# Fitting a minibinder to a methionine-rich surface of a sigma factor

How does a small protein grip a surface where flexible, oily side chains lie beside charged ones? Burying nonpolar groups is generally favorable, but taking water from a charge is costly unless a partner replaces it. This site, on an ECF-subfamily RNA polymerase sigma-70 factor from Paenibacillus, presents both kinds of chemistry.

The target sequence, possibly one domain of the protein: MKRQTTEENLELQAFMKQQSPMTRLLIQLKYVEGYTIEEITEMTEMPLNTIKAKIDNTIKLFKQNRRGIM

The starting minibinder, 77 residues long: MERARRDAEDRRIARELFRELFRVVRAAERSGETDPREVRRRIRRVLVRRARRNGRSVEELIRILSRNFGNLPAFFL

Computed backbone of the complex, before any changes:
């Protein structure tokens, strides 16, 4: 039953569970649903730079977490 | 007034619902609310209110969200 893809999915799930609901939602919109930052700002009425900053920082933290760097 | 009109109405409902749900999540973050259960409770309150407003069930609203936003309902529920 166990697979490497399953282990990778568990790592992503664990990381995302530690993120705020806002962060998880923005990541979902951008990378799962494929909306552009401009579309997300229109959908959310949130400033474009705020959305971009949250997404970029989350990706940076995830990459650092996978490498063991804080 | 057939399927096409219903689908357009569903898209409108989905977008308005998403916007209100997003405002709940944003308001919680701005107020420092960190308990995911409290945010989820507020989300469910919106779903119930919008279901009544639109003459729909909560389950139908979730399906409408899924058709328009993919897997987003999993993050709200």
């Amino acid at each position: 039953m166990k697979r490497q893809t399953t282990e990778e999915n568990l790592e992503l799930q664990a990381f995302m569970k530690q993120q705020s609901p806002m962060t998880r939602l923005l990541i979902q919109l951008k990378y799962v649903e494929g909306y552009t930052i401009e579309e997300i700002t229109e959908m959310t009425e949130m400033p474009l730079n705020t959305i971009k900053a949250k997404i970029d920082n989350t990706i940076k933290l995830f990459k650092q977490n996978r490498r063991g760097i804080m | 007034m057939e399927r096409a009109r219903r689908d357009a109405e569903d898209r409108r409902i989905a977008r308005e619902l998403f916007r209100e749900l997003f405002r709940v999540v944003r308001a919680a973050e701005r107020s420092g609310e960190t308990d995911p259960r409290e945010v989820r409770r507020r989300i469910r309150r919106v779903l119930v209110r919008r279901a009544r407003r639109n003459g729909r069930s909560v389950e139908e609203l979730i399906r409408i969200l899924s058709r328009n936003f993919g897997n987003l309902p999993a993050f709200f529920l």

Every structure and binding effect described here is computed rather than measured. Each variant is built from the best design so far, called the reference, and compared with it. Mutations always belong to the binder.

## Helix 1 and the methionine patch

How does the F22L, E29W variant compare with the starting design in predicted affinity? It falls short, so the start remains the reference. On binder helix 1, Phe22 nestles among the target's Met22, Leu25, Thr44 and Met46, while Glu29 touches target Met22 and forms a salt bridge with target Lys54. Leucine offers less surface and tryptophan has no charge. Either change could matter, and the variant has no reliable modelled pose to tell them apart.

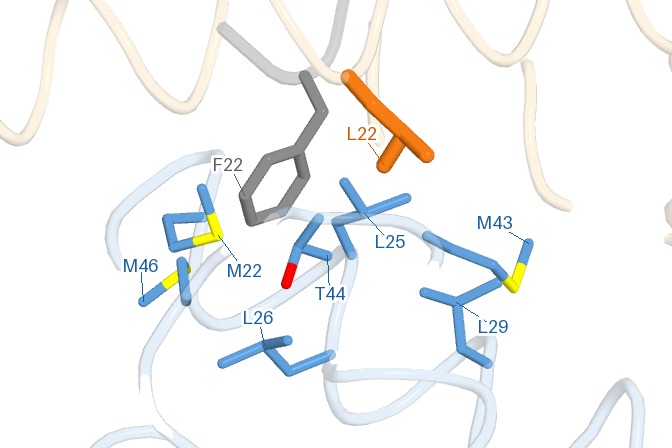
F22L is shown near target Met22, Leu25, Thr44 and Met46, with the old side chain gray, the new one orange and target residues blue. These views use one predicted model apiece and draw its polar contacts as dashes; the text counts only contacts that most of the models share.

Does the R26A, S31A variant lose predicted affinity? No, it gains affinity and becomes the reference. On binder helix 1, Arg26 lies against target Met22 and Met46, whereas alanine only grazes Met22. Binder position 31 has no lasting target contact before or after. The contacts do not explain the gain, though alanine may steady the helix or spare the methionines a charged neighbor.

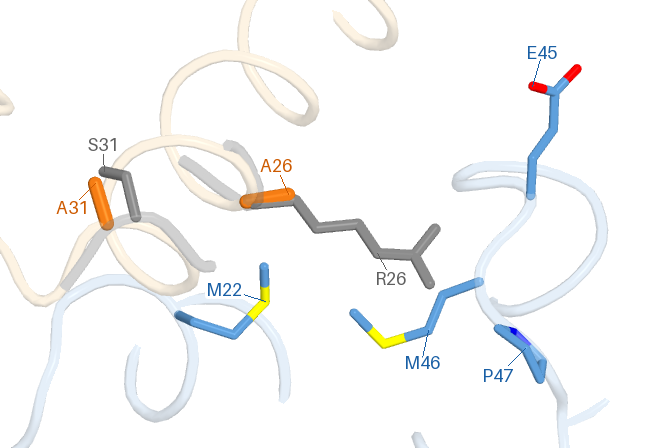
R26A and S31A are shown with target Met22, Glu45, Met46 and Pro47.

## The aromatic side chains and their neighbors

Is modelled binding preserved, improved or reduced following F69D and F76Y? It is greatly reduced, and both are discarded. Phe69, on binder helix 3, rests on target Met43, and Phe76, on helix 4, meets target Leu25. The variant cannot be placed with confidence. A carboxylate and a hydroxyl may be costly to bury against these nonpolar partners.

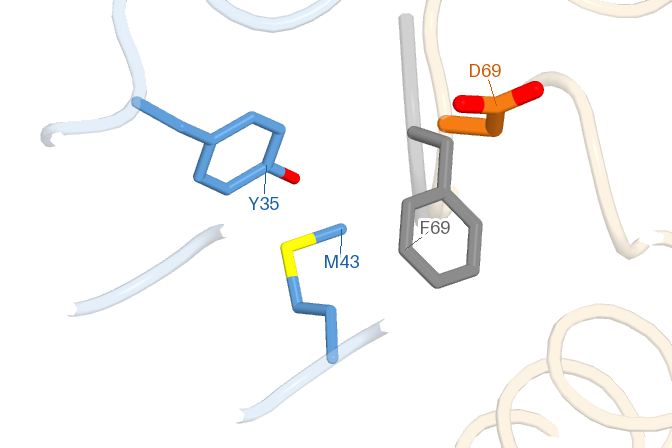
F69D is laid onto the reference pose beside target Tyr35 and Met43.

Are R19I and F22Q bad news for binding? Yes, predicted binding suffers badly, and the reference stands. Binder Arg19 pairs with target Glu45 and hydrogen-bonds to the backbone of target Met43, neither of which an isoleucine side chain can do. Glutamine puts a polar amide where binder Phe22 fills a largely oily pocket that includes target Leu26. No dependable pose emerges, and both losses plausibly contribute.

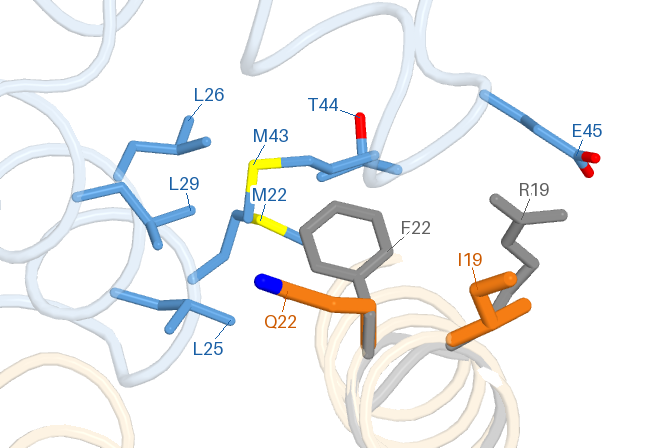
F22Q and R19I are overlaid on the reference pose, with target Met22, Leu25, Met43 and Glu45.

How does the F18Y, E29R variant measure up in computed affinity? It falls far short of the reference and is dropped. Phe18, on binder helix 1, sits against target Leu29, Met43 and Thr44, where an added hydroxyl may fit poorly. Arginine at binder position 29 reverses the charge facing target Lys54. Repulsion is a reasonable inference, although the variant's placement is uncertain.

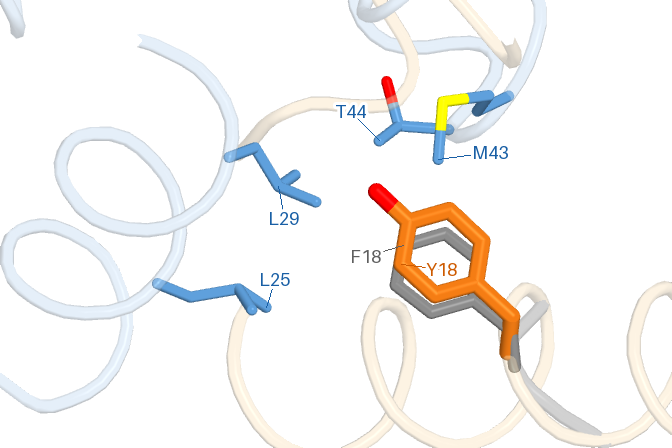
F18Y is superimposed on the reference pose among target Leu25, Leu29, Met43 and Thr44.

Does the F22Y, V25K variant lose affinity? Yes, the predicted loss is large, so neither mutation is kept. Val25, on binder helix 1, covers target Pro21 and Met22, which offer lysine no opposite charge. Tyrosine keeps the ring of binder Phe22 but brings a hydroxyl to its pocket. Both add polarity at nonpolar contacts, which may be why no convincing complex appears.

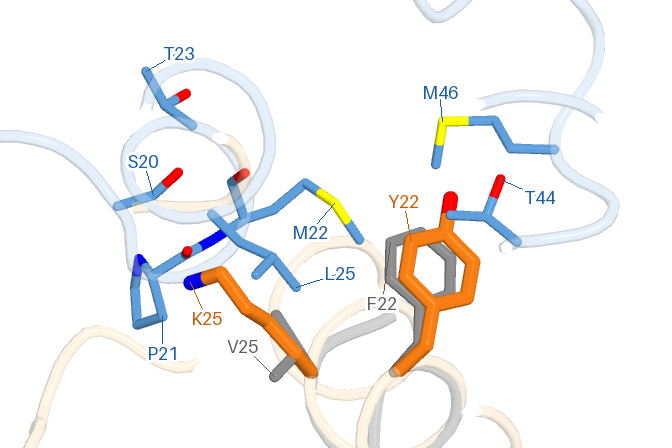
F22Y and V25K are laid onto the reference pose near target Pro21, Met22, Leu25 and Met46.

Do F22G and E29D preserve, improve or reduce expected binding? They reduce it sharply, leaving the reference unchanged. Glycine removes the whole side chain of binder Phe22 from its pocket and tends to loosen helices. Aspartate keeps the charge that pairs with target Lys54, on a shorter arm. Losing the ring is chemically the more drastic change, but this pair, which yields no trustworthy pose, cannot settle the blame.

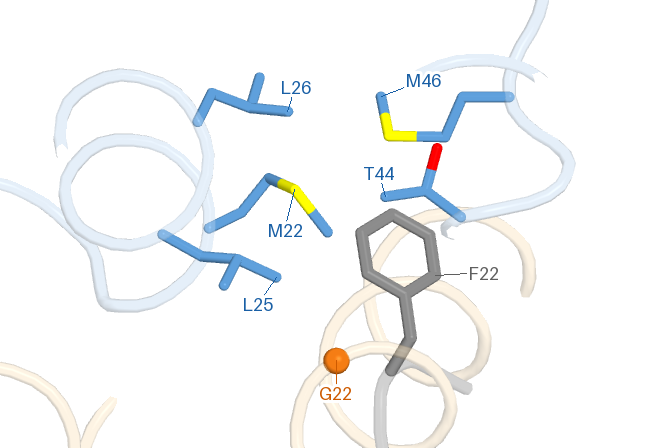
F22G is shown with target Met22, Leu25, Leu26, Thr44 and Met46.

Do E29L and F76I spell trouble for binding? Yes, modelled binding suffers greatly, and the variant is set aside. Leucine cannot reproduce the salt bridge from binder Glu29 to target Lys54. Isoleucine stays nonpolar but may not reach target Leu25 as binder Phe76 does. With the pose unresolved, both explanations remain inferences.

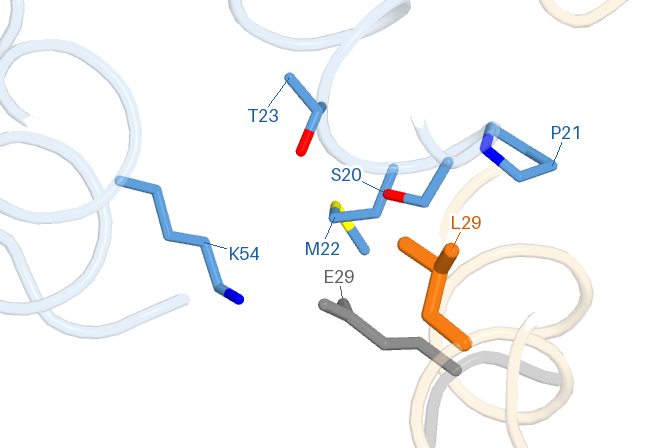
E29L is overlaid on the reference pose near target Ser20, Met22 and Lys54.

Where does the R23Y, N68W variant stand in predicted affinity? It falls below the reference and is not kept. Arg23, on binder helix 1, forms a salt bridge with target Glu45, while Asn68, on helix 3, only brushes target Tyr35. Tyrosine gives up the charge pair, and tryptophan may be too bulky for its spot, though neither can be positioned reliably.

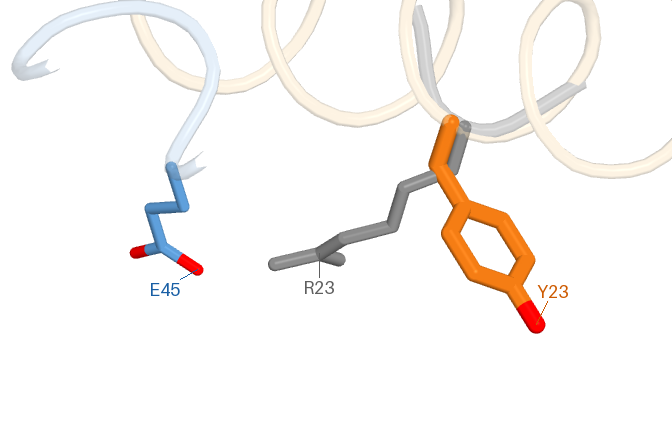
R23Y is shown beside target Glu45.

## Around the target's Pro21 and Met22

Does the V25L, E29D variant give up any predicted affinity? No, it gains affinity and takes over as the reference. Binder Leu25 covers target Pro21 and Met22 as valine does, with a larger side chain that better suits a helix. Binder Asp29 retains the contact with target Met22 and the salt bridge to Lys54, and adds a hydrogen bond to target Ser20. Elsewhere, binder Phe18 picks up target Leu25. Neither mutation earns sole credit, but aspartate's presence here suggests that glycine is the main liability in the F22G, E29D variant.

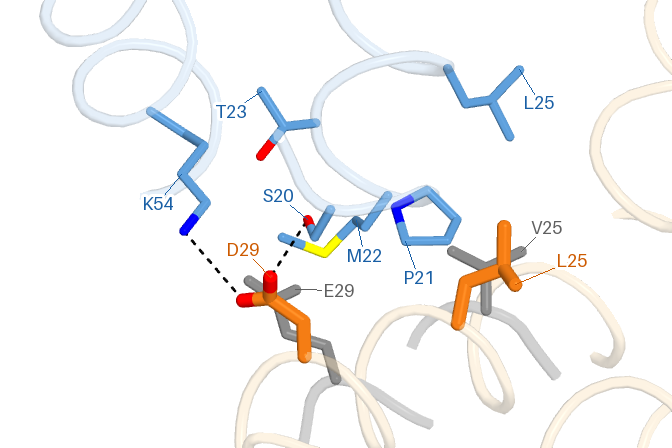
E29D and V25L are shown with target Ser20, Pro21, Met22 and Lys54.

Is computed binding preserved, improved or reduced after L25M and L72V? It is reduced, so both leucines stay. Methionine at binder position 25 keeps target Pro21 and Met22 and also reaches the target's Leu25. On binder helix 4, shortening Leu72 to valine trades target Leu29 for target Leu25. That trade or methionine's flexibility may be the cost; touching more residues need not mean a better fit.

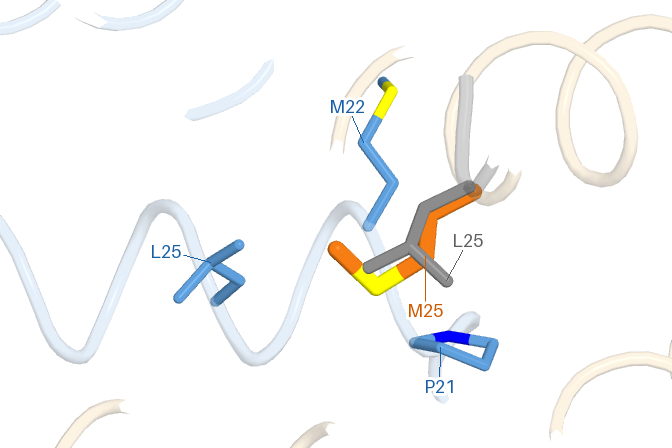
L25M is shown against the target's Pro21, Met22 and Leu25.

Is the pairing of F22W and F75Y bad news? Yes, predicted binding suffers, and both phenylalanines remain. Binder Trp22 touches the same pocket residues as phenylalanine. On binder helix 4, Tyr75 keeps target Arg24 and Gln28 but loses the contact Phe75 makes with target Leu25. The decline could reflect that loss or a less comfortable fit for the larger indole ring.

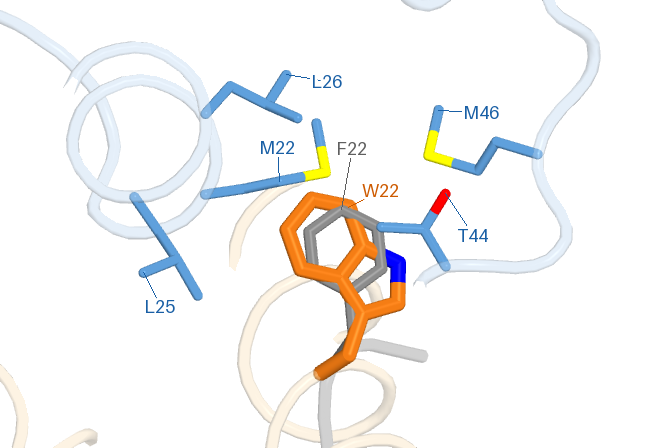
F22W is shown among target Met22, Leu25, Leu26, Thr44 and Met46.

How does the R19V, D29L variant compare in expected affinity? It trails the reference by a wide margin and is discarded. Binder Arg19 pairs with target Glu45 and here hydrogen-bonds to the backbone of target Glu42, while binder Asp29 engages target Ser20 and Lys54. Nonpolar replacements can make none of these bonds, which plausibly explains why the variant finds no well-defined pose.

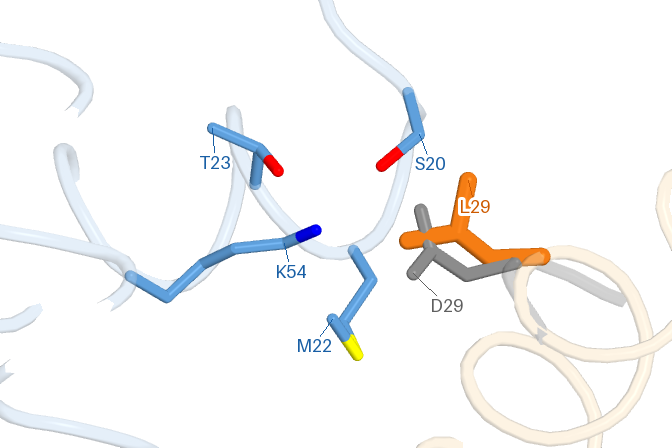
D29L is superimposed on the reference pose with target Ser20, Met22, Thr23 and Lys54.

Do D10E and V39I cost the binder affinity? No, predicted affinity rises, and both are carried forward. On binder helix 2, Val39 has no stable target contact, whereas isoleucine, one carbon larger, reaches target Pro21. Position 10, on binder helix 1, makes no consistent contact in either form. The added nonpolar contact is an appealing explanation, but glutamate's greater preference for helices could also help.

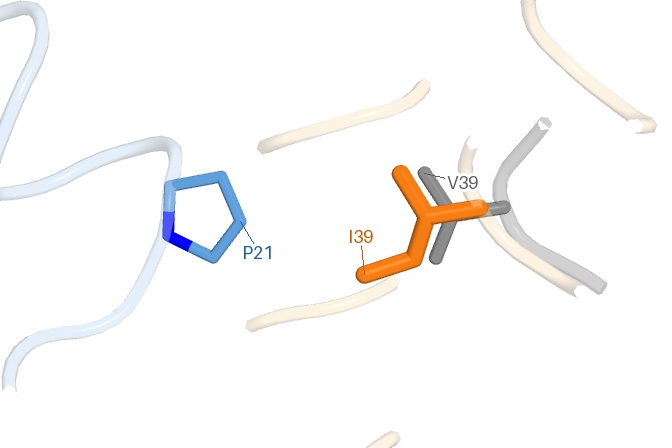
V39I is shown next to target Pro21.

## The target's Met43 and Glu45

Is modelled binding preserved, improved or reduced with E16R and F69Y? It is improved, making this variant the reference. Binder Tyr69 leans on target Met43 just as phenylalanine does, and position 16, on binder helix 1, has no persistent target contact with either charge. The contacts leave the gain unexplained. Unlike the earlier aspartate, tyrosine keeps a ring against the methionine, which may be why this polar group is tolerated.

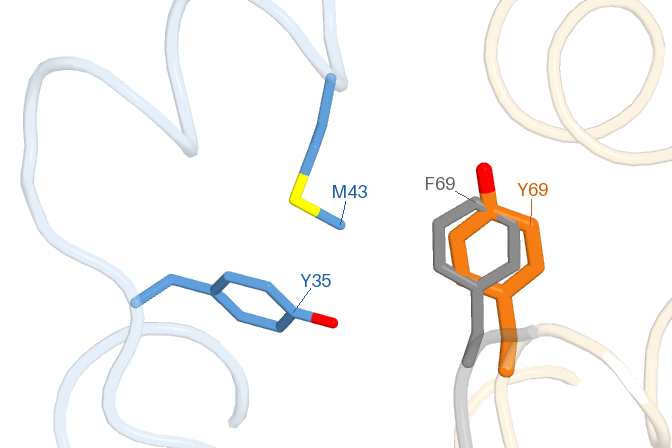
F69Y is shown with target Tyr35 and Met43.

Are R5N and R23K bad news for binding? No, the news is neutral: predicted binding is about the same, and the reference is retained. Binder position 5, on helix 1, has no regular target partner before or after. Binder Lys23 keeps the salt bridge to target Glu45, suggesting that either positive side chain serves here.

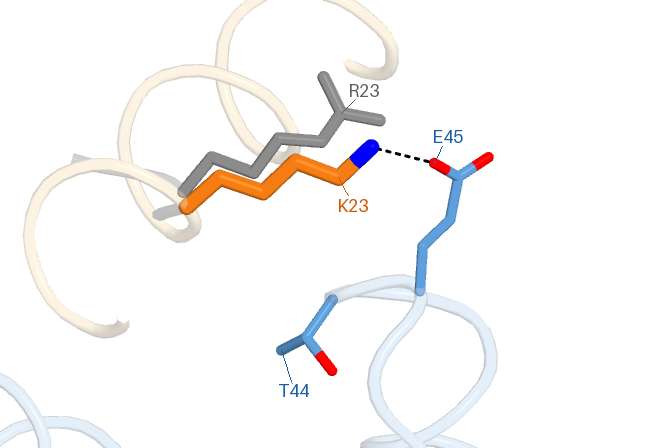
R23K is shown beside target Thr44 and Glu45.

## The interface as a whole

The best design carries D10E, E16R, V25L, R26A, E29D, S31A, V39I and F69Y. It is predicted to bind far better than the start, and its interface is modelled with confidence.

Its sequence: MERARRDAEERRIARRLFRELFRVLAAADRAGETDPREIRRRIRRVLVRRARRNGRSVEELIRILSRNYGNLPAFFL

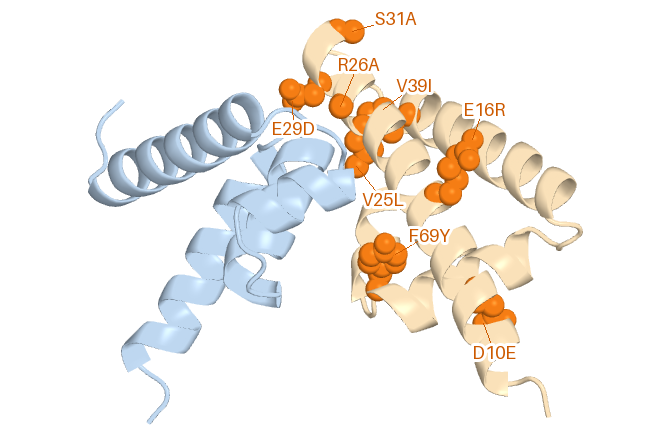
The final complex is shown with the target pale blue, the binder pale orange and side chains that differ from the start as orange spheres.

What does this target want from a binder? The predictions favor a nonpolar center flanked by complementary charges, although every mutation comes paired, so individual preferences are inferred. Binder Phe22 fills the pocket lined by target Met22, Leu25, Leu26, Thr44 and Met46, while the binder's aliphatic Leu25 and Ile39 cover target Pro21. Binder Phe18 and Tyr69 set rings against target Met43. On binder helix 4, Leu72 meets target Leu29, and Phe75 and Phe76 meet target Leu25.

At the edges, the predictions favor a short acidic side chain at binder position 29, facing target Ser20 and Lys54. Opposite target Glu45, they favor arginine at binder position 19 and arginine or lysine at 23. They disfavor variants that remove these charge pairs, replace binder Phe22 with something smaller, larger or more polar, or bring a charge to the nonpolar contacts at binder positions 25 and 69.